# Minibinder mutations against a GNAT family acetyltransferase

The target is an acetyltransferase (GNAT) family protein from *Actinocorallia herbida*.

Target sequence: MCDGAMTHDALIIRSATEQDIPAIIELIDRRAAWLRTMGTDQWARPWPDEEGRALRIREGLKCGKTFVVAGDDGALVATVSITRRRNPSLWKDDPADAVYLHRLVVDRTVAGRKLGGHLIHWAGAAYLGAQRIRIDVWSDNPGLHAYYRDIHFDFVETDASGAPVPALAKEEWPSGVLLEKVVEPYLTTWPESVHFTPVGDDLLSELGWRTR

Starting binder: MEKYTKKERAEYFFVMFVKEIAYSIKERGKSSEENKEFFKKIVEKIKERYKNYVSPDFADKAVAIIEKILSQ

Modelled complex:
Amino acid sequence: MCDGAMTHDALIIRSATEQDIPAIIELIDRRAAWLRTMGTDQWARPWPDEEGRALRIREGLKCGKTFVVAGDDGALVATVSITRRRNPSLWKDDPADAVYLHRLVVDRTVAGRKLGGHLIHWAGAAYLGAQRIRIDVWSDNPGLHAYYRDIHFDFVETDASGAPVPALAKEEWPSGVLLEKVVEPYLTTWPESVHFTPVGDDLLSELGWRTR
Amino acid sequence: MEKYTKKERAEYFFVMFVKEIAYSIKERGKSSEENKEFFKKIVEKIKERYKNYVSPDFADKAVAIIEKILSQ
């Protein structure tokens, strides 16, 4: 009998609130510290600074959807944000069926359990009807490029050797490598090993949800 | 153990996703006609994904109420 109570059986996905911002920043900072040991400058410093980073996270809460995954003790182990709005400096087209992922972070304590893929699936399902999941990633992080390729994202532009071509010079935007995944019929359900906590809603009450 | 059945979870996700889709569509700034056309297309895909757990009656009622967001 495995001890699932201390691992994924206790993970809870929920929408983030402004009160989660400090914990989200801590999660990003832990990931950044780890990335520095890997020789990349991704998130080496808050961009454009600490206040600007916090503002961008807060805007993600207001203008899109931000989800967190918490363990039994309430500690955050993962986060992702998703929006309908593109950065027009990066993305030349604006298809109605595209959604954009931001700040996908999965803590190393739960790494290797495909939680990142589950979060991408969840985020895509939050904007159902999306057929294109788009992300811009750090140009100087080939491991991250390989990660997204392994989960079936394609580079938007490559050179003759197949290497990705950034949409913007690194001096303008360091996260300029664009990838896109065409969403095939993915299940919209969350794995049984992760529970959810619904938020009350007047519409659900009007529809008789959980009543007769 | 689980607080919610698969049917209850599917109904919750259907309502919340369709509602968020309507708000997202409205925020793109397209005409009301374009927004309604896009909404109808997306909703049919969502209804198909959920058909085993979300009854047509529940889905249609929810969609009708939510569609009003696009007319504001």

All structures here are computed, and every statement about binding is a prediction drawn from a modelled interface, not a measurement.

Step 1. Introduced into the binder, R9Y leaves predicted affinity about the same. The starting design has no reliable docked position. Y9, in helix 1, lies against target F196 and hydrogen-bonds to its backbone, but this alone brings no clear gain. The start remains the current lead.

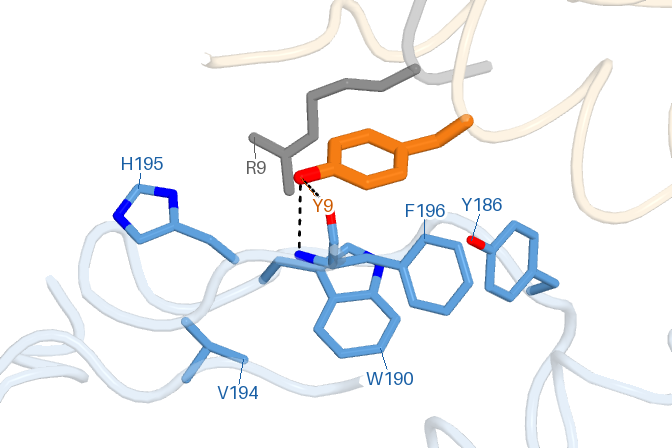
R9Y near target W190, H195 and F196, with the old side chain gray, the new one orange and target residues blue. Here and below, any dashes link polar atoms that lie close in one sampled model; some don't hold up in repeat predictions, and the text doesn't count them.

Step 2. The predicted affinity class for Y50L is compromised. The model cannot place the binder confidently with either residue at this helix 2 position, so contacts offer no explanation. The mutation is dropped.

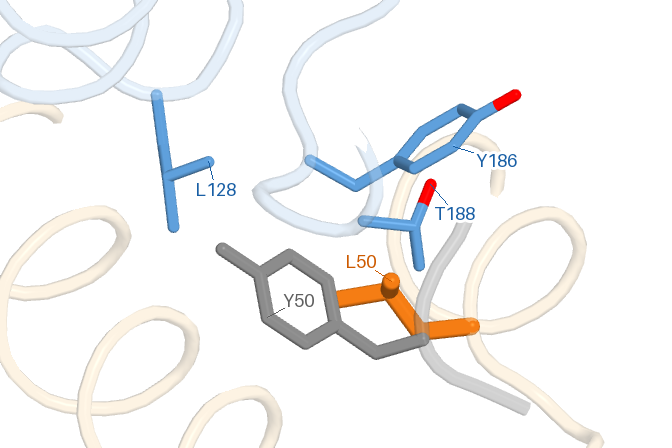
Y50L near target L128, Y186 and T188.

Step 3. The change is R9Y with Y50D, and the modelled hold on the target is neither tighter nor looser. Y9 again finds aromatic partners, target W190 and F196, while D50 makes no lasting contact. Neither is kept.

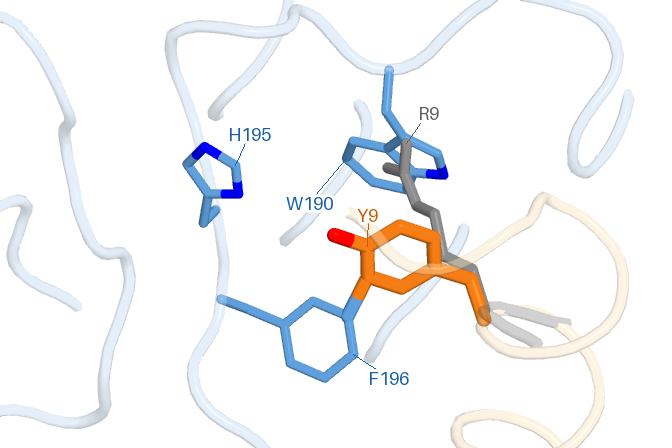
R9Y near target W190, H195 and F196, with the old binder overlaid on the new pose.

Step 4. According to the structural model, Y4R, F38V and F58Y together decrease binding. They alter aromatic residues in the N-terminal loop, helix 2 and helix 3, respectively. Docking remains uncertain, so the loss cannot be traced, and all are discarded.

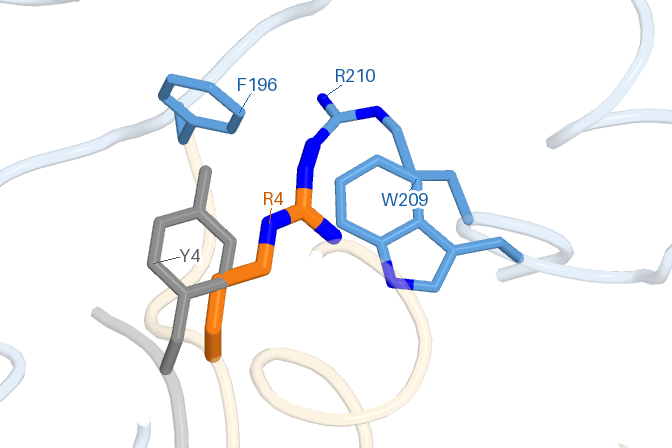
Y4R near target F196, W209 and R210, with the old binder overlaid on the new pose.

Step 5. Introduced into the binder, E27D and K61W compromise predicted affinity. One shortens an acid in helix 1, and the other replaces a charge with a bulky ring in helix 3. Again there is no dependable pose to interpret, and the start stays the current lead.

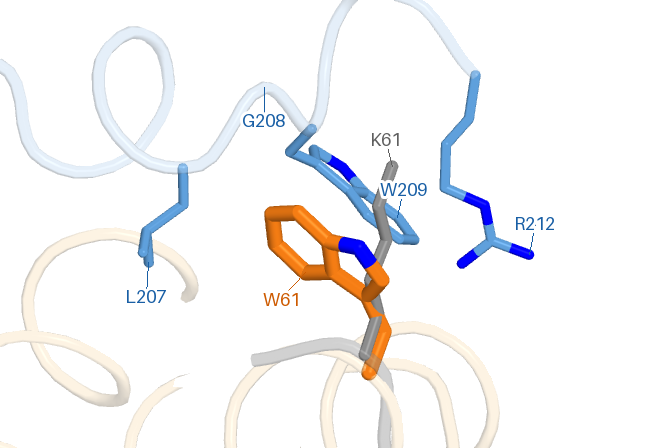
K61W near target L207, W209 and R212, with the old binder overlaid on the new pose.

Step 6. For R9Y with I46R, the predicted affinity class is improved. The binder now docks in a defined position. Y9 hydrogen-bonds to the backbone of target F196 and rests against F196 and P198, while R46, in helix 2, hydrogen-bonds to the backbone of target A126. Since R9Y alone was neutral, I46R appears to make the difference, at least alongside Y9, perhaps because arginine can reach backbone carbonyls with donors that isoleucine lacks. This design becomes the current lead.

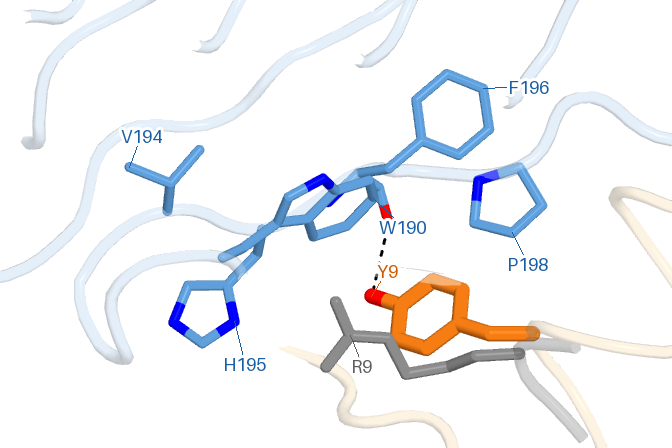
R9Y near target W190, F196 and P198.

Step 7. The change is R49N with I65L, and the modelled hold is tighter. In helix 2, R49 had contacted target P185 and hydrogen-bonded to its backbone, whereas N49 only grazes E184 and P185. In helix 3, L65 meets target L203, E206 and L207, as I65 did. Binder Y12 and K19 gain contacts with target Y127 and L203, respectively, suggesting a better overall fit that cannot be credited to either mutation alone. Both are carried forward.

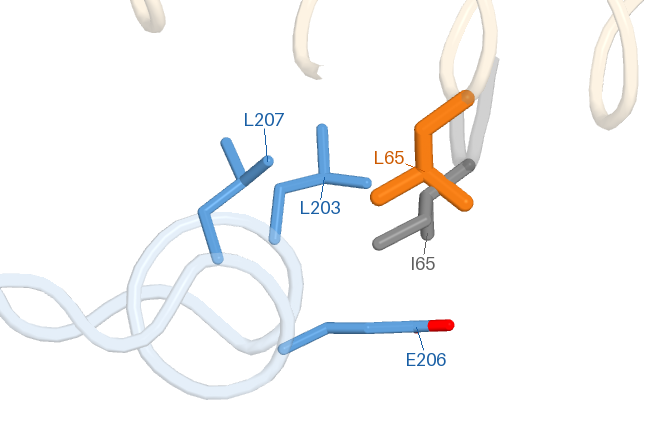
I65L near target L203, E206 and L207.

Step 8. According to the structural model, Y9E with V15I decreases binding. E9 still touches target F196 but loses the backbone hydrogen bond and the P198 contact. I15, in helix 1, meets the same target leucines as V15: L203, L204 and L207. Binder E27 and R28 also lose polar links to target R84. An acid probably suits the nonpolar site poorly, though its effect is not isolated. Both are dropped.

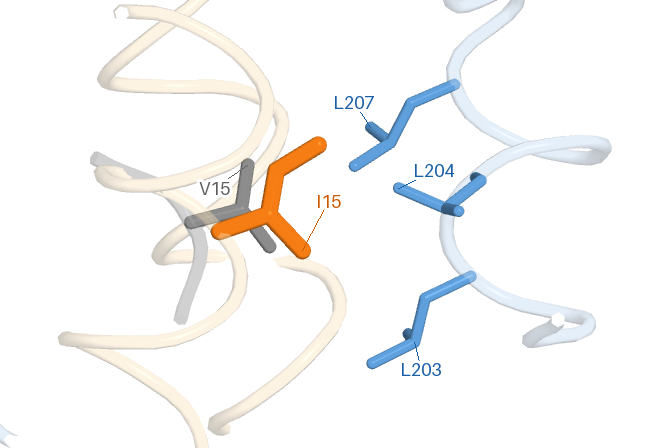
V15I near target L203, L204 and L207.

Step 9. Introduced into the binder, R28Y and K30D conserve predicted affinity. R28, in helix 1, had formed a salt bridge with target D94 and hydrogen bonds to the backbone of R84, D94 and P95, while loop residue K30 brushed target A96. Neither replacement holds a contact. Binder Y9 and Y12 gain target W122, possibly compensating, although Y12 and F13 lose target F196. The current lead stands.

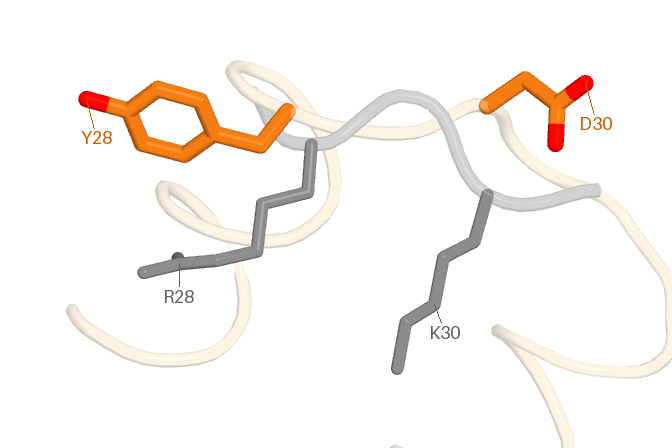
R28Y and K30D, with the old binder overlaid on the new pose and no target residue close enough to draw.

Step 10. The predicted affinity class for Y23L with E27L is compromised. In helix 1, Y23 had lightly touched target R84, and E27 formed salt bridges with target R84 and R85. Neither leucine engages the target, plausibly because hydrocarbon cannot pair with these charges. Binder F13 also loses target F196, and the pair is discarded.

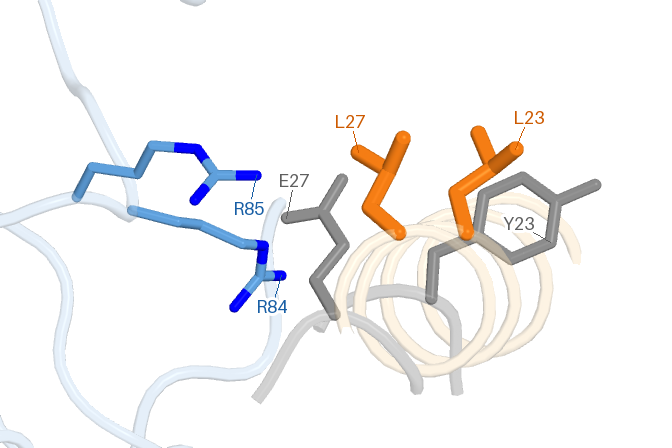
Y23L and E27L near target R84 and R85.

Step 11. The change is M1Q with E20A, and the modelled hold is looser. The N-terminal M1 had lain against target I12 and H195, whereas the more polar Q1 merely skims target D9. In helix 1, A20 gives up the salt bridge to target R84 and the contact with target L128. Either loss could contribute, and neither mutation is kept.

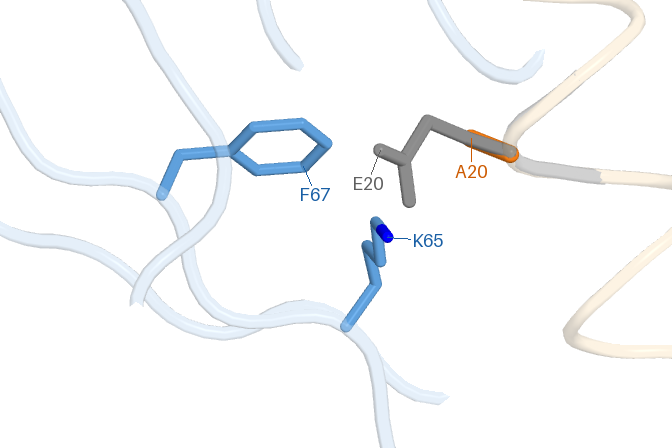
E20A near target K65 and F67, with the old binder overlaid on the new pose.

Step 12. According to the structural model, Y9F with F58Y decreases binding. F9 lies against target W190 and F196 but lacks the backbone hydrogen bond, suggesting a role for the tyrosine hydroxyl. Y58 touches target L207, as F58 did. Binder I21, S24 and E27 also lose contacts, so the cause is uncertain. Both are dropped.

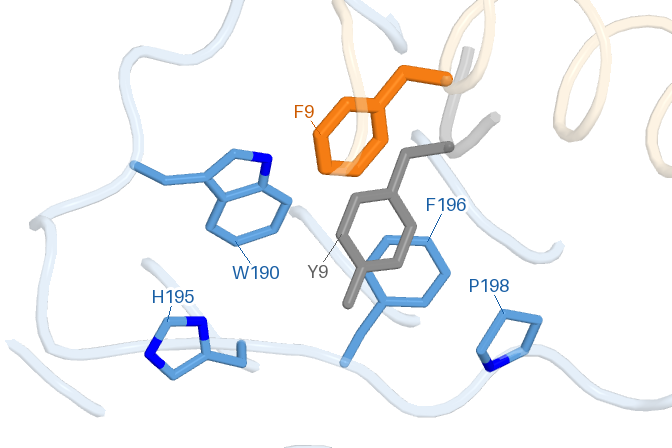
Y9F near target W190, F196 and P198.

Step 13. Introduced into the binder, F17G improves predicted affinity. The F17 ring, in helix 1, had rested on target G129, whereas G17 forms a backbone-to-backbone hydrogen bond with target Y127. Removing the ring probably lets the helix approach more closely, outweighing the lost contact of binder M16 with target L204 and the lost salt bridge of binder E27 with target R84. The mutation joins the current lead.

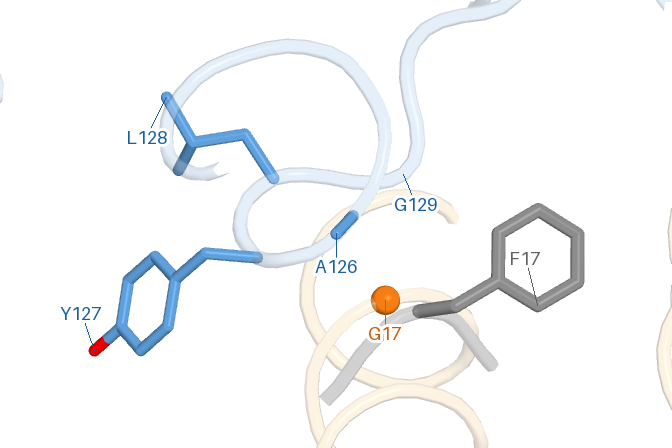
F17G near target A126, Y127, L128 and G129.

Step 14. For E20A, R28K and Y50I together, the predicted affinity class is improved. A20 loses the salt bridge to target R84 but here keeps L128, so that bridge, also lost in step 11, appears dispensable. K28 retains the salt bridge with target D94 and avoids the close approach of R28 to the like-charged target R85. I50 settles against target L187, whereas Y50 only grazed A126. Binder F13 gains target W190, though G17 loses its hydrogen bond. All three are kept, with their individual contributions unresolved.

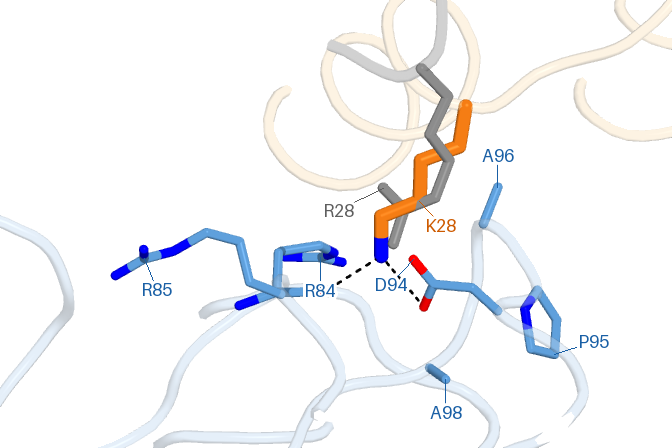
R28K near target R84, R85, D94 and A96.

Step 15. The change is Y9L with K28R, and the modelled hold is looser. L9 keeps target F196 but loses W190 and the backbone hydrogen bond. R28 keeps the target D94 salt bridge and adds hydrogen bonds to the D94 and P95 backbone. The smaller, nonaromatic residue at position 9 therefore seems the likelier cause. Neither is retained.

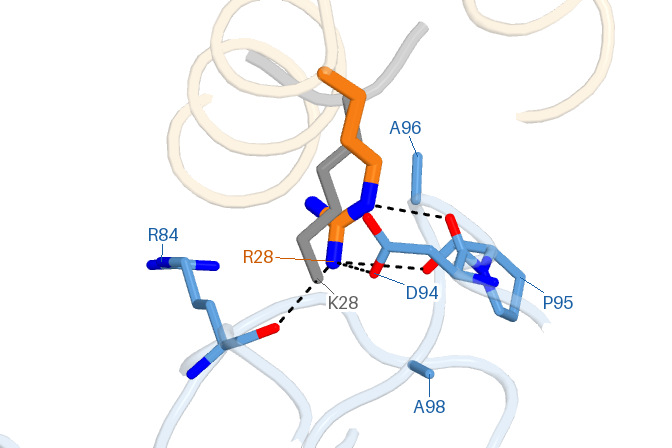
K28R near target R84, D94, P95 and A96.

Step 16. According to the structural model, R46P sharply decreases binding. R46 had hydrogen-bonded to the backbone of target A125 and G129 and lain against G129 and P185, whereas P46 only brushes target Q131. Proline cannot donate these bonds and may distort helix 2, consistent with binder F38, N49 and Y53 also losing contacts. R46 stays.

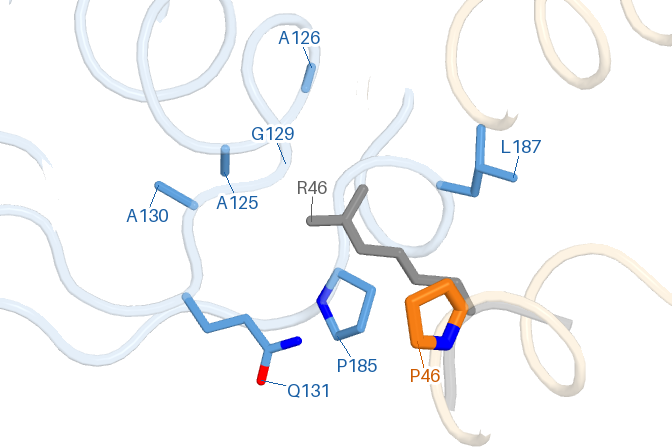
R46P near target A125, G129, Q131 and P185.

The best design overall comes from step 14 and carries R9Y, F17G, E20A, R28K, I46R, R49N, Y50I and I65L. It has a confidently modelled interface and is predicted to bind far better than the start.

Final binder: MEKYTKKEYAEYFFVMGVKAIAYSIKEKGKSSEENKEFFKKIVEKRKENIKNYVSPDFADKAVALIEKILSQ

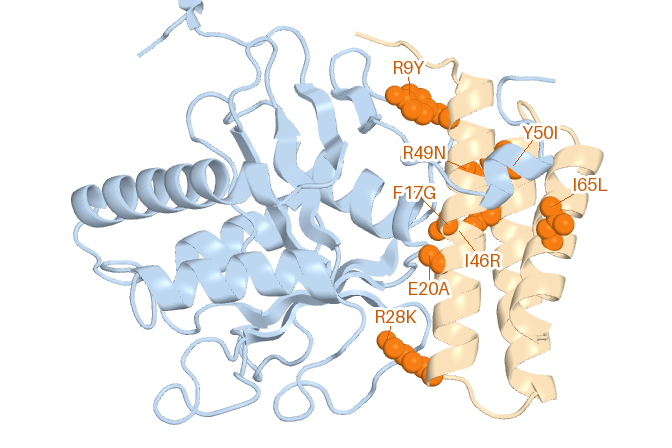
The final complex, with the target pale blue, the binder pale orange and side chains that differ from the start as orange spheres.

Against this target, the predictions favor a nonpolar core with polar anchors around it. Binder Y9, Y12 and F13 cover the aromatic patch of target Y127, W190 and F196, while binder V15, F58 and L65 meet the patch of target L203, L204 and L207. The clearest single-position evidence supports arginine at binder position 46, bonding to the backbone near target A125 to G129, and glycine in place of phenylalanine at 17.

Evidence from combined mutations favors tyrosine at binder position 9, a small residue at 20, lysine at 28 facing target D94, asparagine at 49 and isoleucine at 50 beside target L187. Above all, the predictions argue against proline at 46. More tentatively, they disfavor replacing binder Y9 or M1, or putting leucines at 23 and 27, opposite target R84 and R85.